# Mutating a minibinder against ribosomal silencing factor RsfS

A tryptophan on a strand is the landmark of this site on RsfS, the ribosomal silencing factor from Opitutae. A 64-residue minibinder lays its first helix against that tryptophan and its neighbours. All structures and binding effects here are predictions, and none has been measured.

Target: MKAKAPKKTSAVRKAKAPARVAAPADKPTEKLIKLIVQALDSKKAEDLRVLDVSKLSSITDYLVLATGTSEPHLRALRIELERVLDDQQARILAVDTTKGSGWTVVDAFEVMVHLFTPENRDKYRMELLWRDAVALPLAKILK

Starting binder: MEEKYKIARRYIKKLIRFLWSPNAPIEKGEALLKEGEEIAKKYGFKIKSFGVYALVKRRLEQSQ

Backbone model:
Amino acid sequence: MKAKAPKKTSAVRKAKAPARVAAPADKPTEKLIKLIVQALDSKKAEDLRVLDVSKLSSITDYLVLATGTSEPHLRALRIELERVLDDQQARILAVDTTKGSGWTVVDAFEVMVHLFTPENRDKYRMELLWRDAVALPLAKILK
Amino acid sequence: MEEKYKIARRYIKKLIRFLWSPNAPIEKGEALLKEGEEIAKKYGFKIKSFGVYALVKRRLEQSQ
């Protein structure tokens, strides 16, 4: 009589860490980007942009750029972003903000979020710094 | 996360804090650019990976 070992069929393959390519993000990163963009859009961020910098930077894969109309608006954007990320237990490595700077950075590991006042958005022109990056269509992200 | 990426992210924060300070001395900016070159050389990063390094460099060039 042969004994047979029970076969465990527990292997649900998890999404792999993304390869650094211009193609769309894997599902966890795509979900993270959607979460971030929806939070910022829900609080009326202006001039939202998502840039794939994965072929240009070895530090992060995506930049999200957004404009708030004032320092209080930047604070509201940051607070909502942090709330949504914490609620989903997303990885937040750092939140860098200073009163009066007009520029807040939220480091969510594979995505870095830059929040600017209009003056700083125009002054630094982060998009031109990363002009070779692939821009992701917002209509696809927000639908 | 590997220690080199923690060092690079911390350095990027230094660059951003310098840019937040419009009256910061030029010498502080020059030291930051040198620090970035040393980090890049030591750990094999490209300078452009730091992104805002270029903004600090531009500010220093325009102040001279």

Each variant is built on the incumbent, the best design so far, and compared with it. Mutations are always in the binder. Residues named in the text with numbers up to 55 are the binder's, and those from 56 up, such as the tryptophan W103, are the target's.

## I16N+R17K+L55K

Q: In the binder's first helix, I16 rests on target W103 and R17 forms a salt bridge with D96. L55, in the third helix, lies against Y124. Does I16N+R17K+L55K tend to improve or spoil predicted binding?

A: It tends to spoil it, badly, and no reliable complex emerges. Putting polar side chains against two aromatic rings is a plausible cause, though the three mutations cannot be separated.

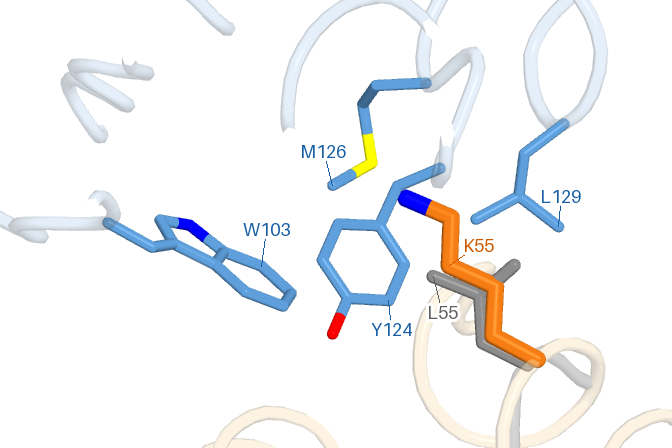
L55K is overlaid on the earlier pose near W103, Y124, M126 and L129, with the old side chain gray, the new one orange and target residues blue. Throughout, dashed lines are the polar contacts of just the one model drawn; the text follows the consensus of the predictions, so the two can differ.

## R9L+W20N+S49T

Q: Binder R9 pairs with D107, hydrogen-bonds to the backbone of I59 and F109, and lies against both, along with L93 and M112. W20 covers D96, T97, T98, S101 and W103, bonding to the W103 backbone. Loop residue S49 bonds to S57 and S58. Is R9L+W20N+S49T predicted to retain less affinity than the incumbent?

A: Yes, far less, and the binder cannot be placed with confidence. Leucine cannot make arginine's side-chain bonds and asparagine covers much less surface than tryptophan, so several anchors may weaken together.

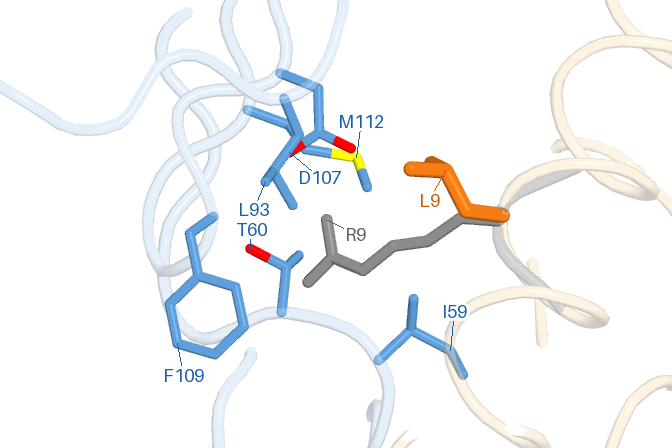
R9L is overlaid on the earlier pose among target I59, L93, D107, F109 and M112.

## W20K

Q: W20, in the binder's first helix, spreads its ring over D96, T97, T98, S101 and W103. Can W20K out-bind the incumbent in the prediction?

A: Yes, it can, and it becomes the incumbent. K20 forms a salt bridge with D96 while still touching S101 and W103 and bonding to the W103 backbone. Its contacts with T97 and T98 go, as does binder K13's with D96. Lysine probably suits this partly polar patch because its carbon chain can lie along the ring while its charged tip meets the acid.

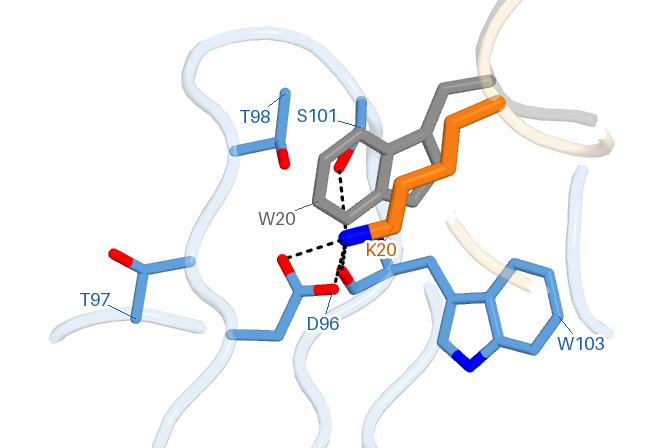
W20K is shown with target D96, T97, T98, S101 and W103.

## S49D

Q: Binder S49 sits against the target loop at S57, bonding to that residue and to the S58 backbone. Is S49D an upgrade for predicted binding?

A: No, it's a sideways move, and the incumbent stays. D49 keeps both bonds and adds one to S58, but nestles less closely against S57. The gain and loss may cancel.

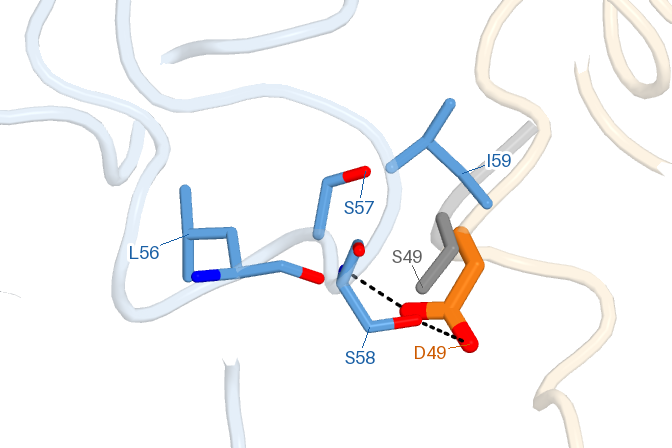
S49D is shown beside target L56, S57, S58 and I59.

## R9S+K20H+F45Y

Q: Binder R9 links D107 with the I59 and F109 backbone, K20 pairs with D96, and loop residue F45 leans on I59. Would you expect R9S+K20H+F45Y to loosen the binder's hold?

A: Yes, the predicted hold loosens greatly, leaving no dependable pose. Serine is probably too short to span arginine's partners, and a mostly neutral histidine would replace the K20 salt bridge poorly. The share due to F45Y is unknown.

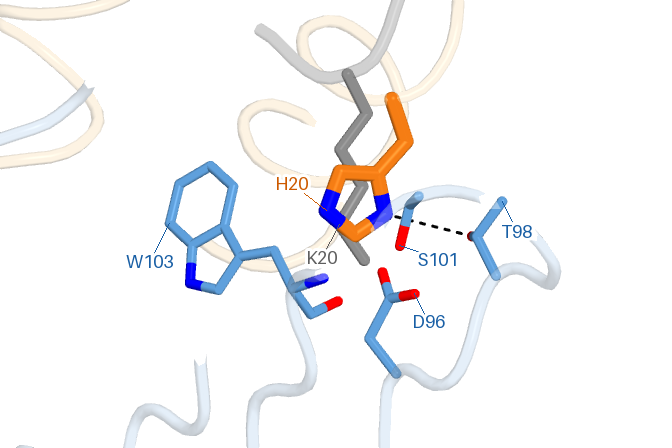
K20H is shown with target D96, T98, S101 and W103.

## G51A+V52W+L55Y

Q: Binder G51 only grazes L129 and W130. In the third helix, V52 meets M126, and L55 meets Y124 and L129. Does G51A+V52W+L55Y tend to help or harm computed binding?

A: It harms it severely, and no trustworthy complex is found. All three side chains grow, so crowding against this target helix is a reasonable guess.

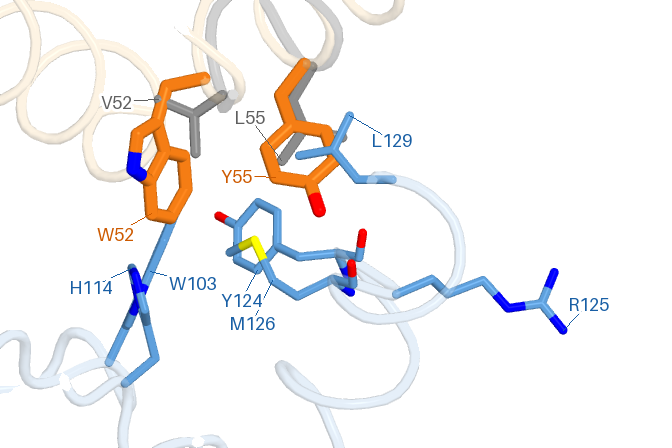
L55Y and V52W are overlaid on the earlier pose near target W103, Y124, M126 and L129.

## K13L+K48Q+S49D

Q: Binder K13, in the first helix, just brushes A94. In the loop, K48 skims L56 and W130, and S49 bonds to S57 and S58. Does K13L+K48Q+S49D retain less predicted affinity than the incumbent?

A: No, it holds more, and all three mutations carry forward. L13 settles on V105, and binder R17 regains its salt bridge with D96. Q48 hardly reaches W130, while D49 bonds as it did on its own. Since S49D alone was neutral, the new hydrophobic contact of L13 is an appealing explanation, but no variant isolates it.

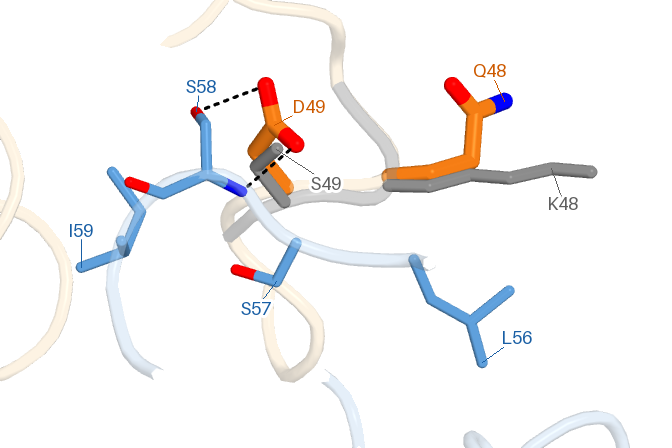
S49D and K48Q are shown near target L56, S57, S58 and I59.

## R17P

Q: Binder R17 reaches from the first helix to lie against D96 and pair with its charge. Can R17P out-bind the incumbent in the model?

A: No, it falls far short. P17 makes no lasting target contact, and binder M1 loses L93. New contacts from K20 to S101 and from V52 to W103 do not compensate. Proline removes the salt bridge and probably distorts the helix too, so the loss need not reflect charge alone.

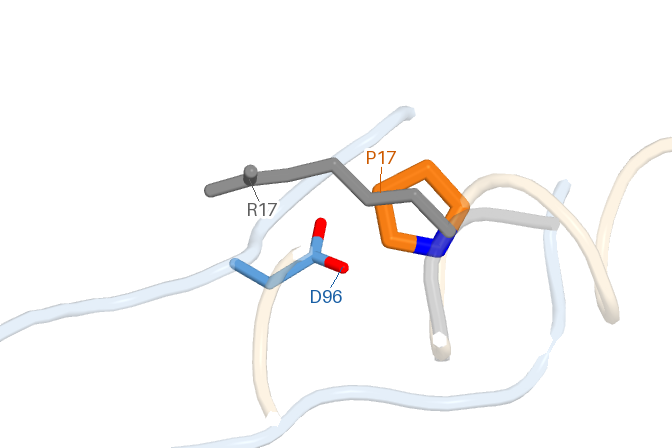
R17P is shown beside target D96.

## Y5D+R9H+K34R

Q: Binder Y5 lies at the fringe of S58 and I59. R9 pairs with D107 and bonds to the I59 and F109 backbone. K34, in the second helix, has no consistent target contact. Is Y5D+R9H+K34R a predicted upgrade?

A: Yes, it's an upgrade and the new incumbent. H9 keeps the I59 backbone bond, fits among I59, L93, D107 and F109, and hydrogen-bonds to D107 in place of the salt bridge. It gives up M112 and the F109 backbone bond. D5 touches F109, while R34 stays off the target.

Elsewhere, binder M1 gains R91, F50 gains I59, and D49 trades its S58 backbone bond for a closer fit to S57. The compact histidine may let the binder seat better, but the credit belongs to the set.

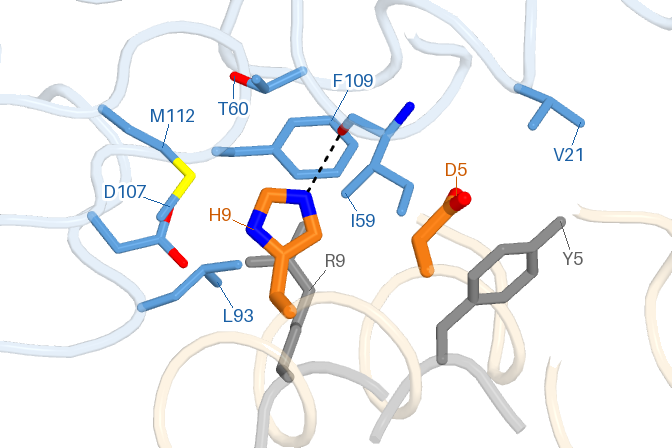
R9H and Y5D are shown with target I59, L93, D107, F109 and M112.

## E2K+D5N+K20M

Q: Binder E2 makes no regular contact, D5 touches F109, and K20 pairs with D96 and bonds to the W103 backbone. Would you expect E2K+D5N+K20M to loosen the hold?

A: Yes, the computed hold loosens. K2 stays clear of the target, N5 still touches F109, and H9 picks up M112. M20 lies along T98, S101 and W103 but makes neither of lysine's polar bonds. Their loss is the likeliest cause, although the charge changes at positions 2 and 5 may contribute.

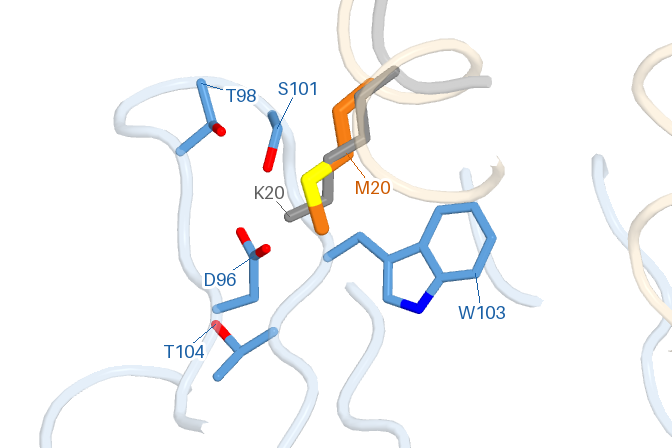
K20M is shown with target D96, T98, S101 and W103.

## I12L

Q: I12, in the binder's first helix, rests against I59. Does I12L tend to improve or spoil predicted binding?

A: It seems to do neither, so I12 stays. L12 contacts M112 instead of I59, apparently exchanging one hydrophobic partner for another of similar value.

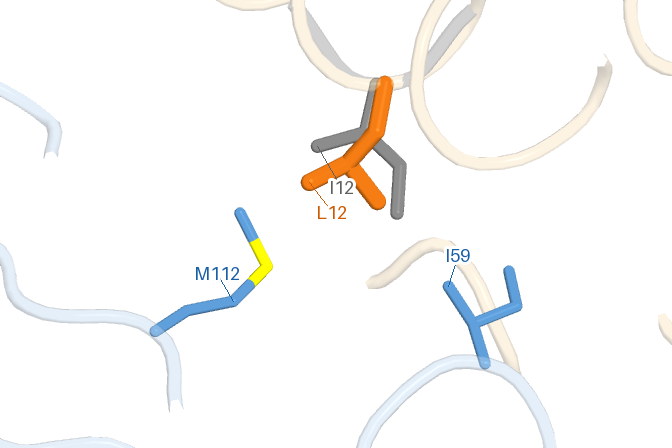
I12L is shown with target I59 and M112.

## H9I+F45H+L55D

Q: Binder H9 hydrogen-bonds to D107 and the I59 backbone, F45 leans on I59, and L55 lies against Y124 and L129. Does H9I+F45H+L55D retain less modelled affinity than the incumbent?

A: Yes, much less, with no credible pose. Isoleucine cannot make the bonds of the histidine ring, while the other mutations bring polar groups to hydrophobic contacts. Any of these mismatches could matter.

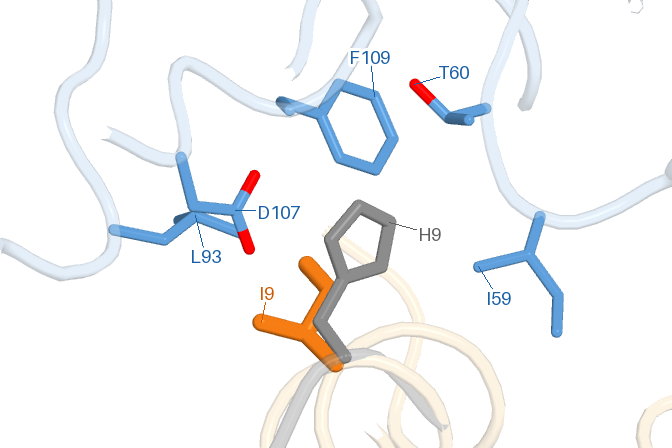
H9I is overlaid on the earlier pose among target I59, L93, D107 and F109.

## H9R+F45N+G51Y

Q: Binder H9 bonds to D107 and I59, F45 sits against I59, and G51 scarcely reaches L129 and W130. Can H9R+F45N+G51Y out-bind the incumbent in the prediction?

A: No, it falls short by a wide margin. R9 restores the D107 salt bridge and the F109 backbone bond. Y51 contacts L63, H114, M126, L129 and W130, and hydrogen-bonds to H114. However, N45 hardly reaches I59, M1 loses R91, D5 loses F109, and D49 swaps its S57 bond for one to the S58 backbone.

Arginine served at position 9 in earlier incumbents, so suspicion falls more on the missing phenylalanine or on a tyrosine that shifts the loop. Extra contacts need not mean a better fit.

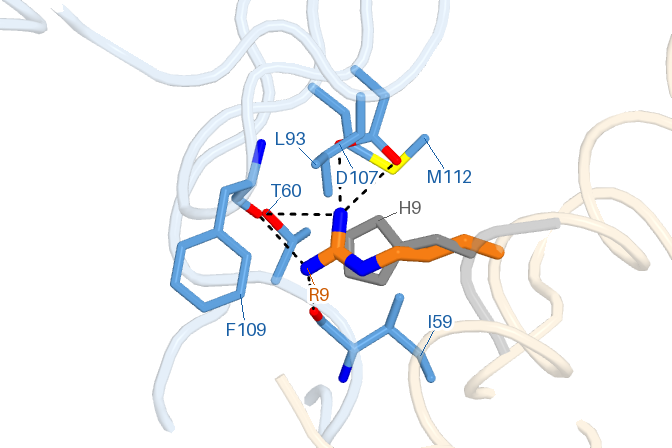
H9R is shown with target I59, L93, D107, F109 and M112.

## G51I+V52I+L55V

Q: Binder G51 is at the edge of L129 and W130, V52 meets M126, and L55 spans Y124 and L129. Is G51I+V52I+L55V an upgrade for computed binding?

A: No, it's a large downgrade. I51 presses on L129 and W130, I52 keeps M126, and D49 gains a bond to the S58 backbone. The shorter V55 keeps L129 but loses Y124. These contacts hardly explain so large a drop. Replacing a flexible glycine with a branched residue may strain the loop.

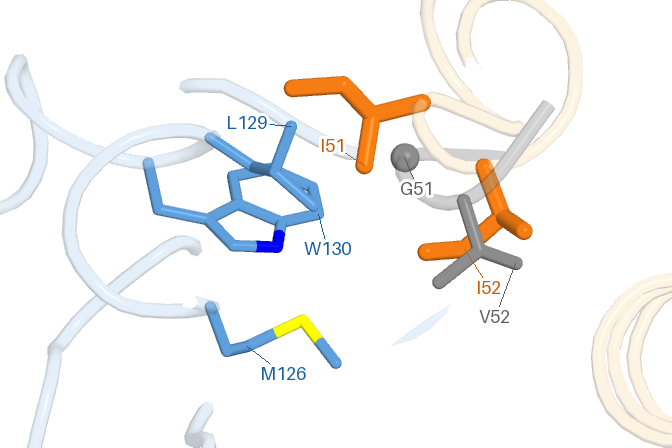
G51I and V52I are shown with target M126, L129 and W130.

## D49S+F50K+V52P

Q: Binder D49 bonds to S57 and S58 and touches I59, F50 rests on I59, and V52 meets M126. Would you expect D49S+F50K+V52P to loosen the hold?

A: Yes, the predicted hold loosens sharply, and the binder's position becomes uncertain. Serine was tolerated at position 49 before. That points toward the charge replacing the ring at 50, or the proline reshaping the third helix.

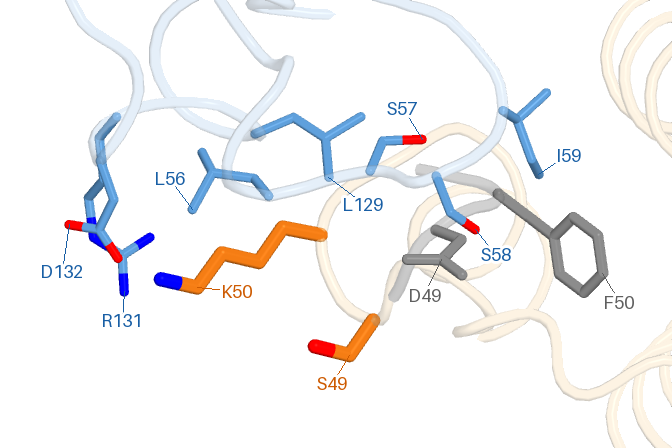
D49S and F50K are overlaid on the earlier pose near target L56, S57, S58 and I59.

## L19Q+K20L+F45D

Q: Binder L19 lies against W103 and Y124, and its backbone bonds to Y124. K20 pairs with D96, and F45 leans on I59. Does L19Q+K20L+F45D tend to improve or spoil predicted binding?

A: It tends to spoil it, heavily, and no convincing complex forms. Two hydrophobic contacts turn polar while the partner of D96 loses its charge, so each mutation plausibly mismatches its surroundings.

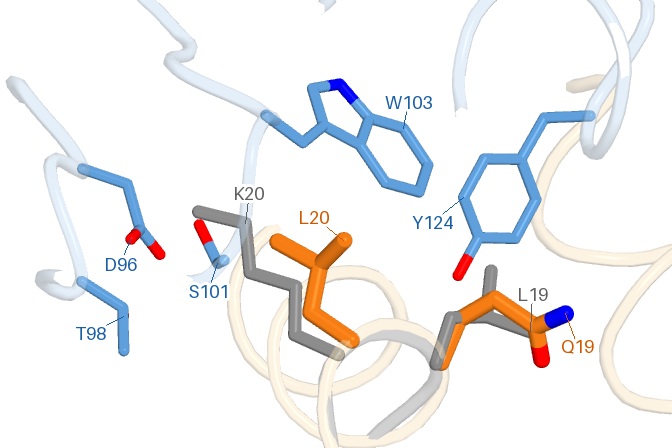
K20L and L19Q are overlaid on the earlier pose near target D96, S101, W103 and Y124.

## The final design

The best design carries Y5D+R9H+K13L+W20K+K34R+K48Q+S49D. It is predicted to bind far better than the start, with a confidently modelled interface.

Final binder: MEEKDKIAHRYILKLIRFLKSPNAPIEKGEALLREGEEIAKKYGFKIQDFGVYALVKRRLEQSQ

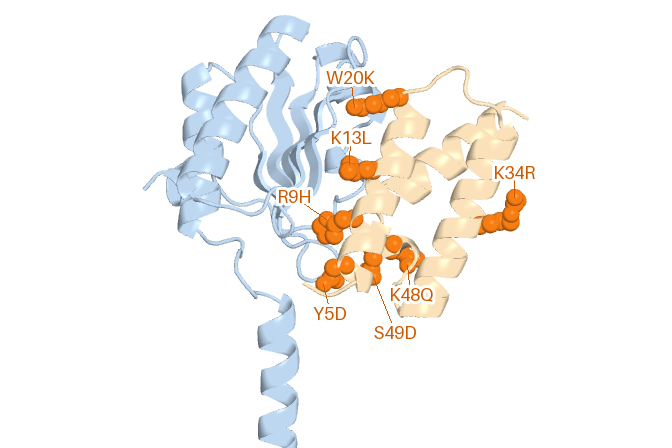
The final complex shows the target in pale blue and the binder in pale orange, with side chains that differ from the start as orange spheres.

## What this target wants from a binder

Around target W103, V105 and Y124, the predictions favor aliphatic side chains: binder L13, I16 and L19. Next to them, target D96 is best met by positive charges, R17 and K20. The advantage of lysine over tryptophan at position 20 is the one gain traced to a single mutation.

At binder position 9, the predictions favor a side chain that can bond to target D107 and the I59 backbone while fitting against L93 and F109. Histidine and arginine both can, and the best design uses histidine, with M1 and D5 also touching F109. Target I59 is best surrounded by nonpolar residues, here A8, I12, F45 and F50. Leucine also serves at 12, and either serine or aspartate at 49 can bond to target S57 and S58. Against target Y124, M126 and L129, the favored arrangement is the original G51, V52 and L55.

The predictions argue against proline at binder position 17. They also discourage polar replacements at 16, 19, 45, 50 and 55, loss of hydrogen bonding at 9, loss of charge at 20, and added bulk at 51 and 52. Those warnings come from combined mutations, so each is less certain on its own.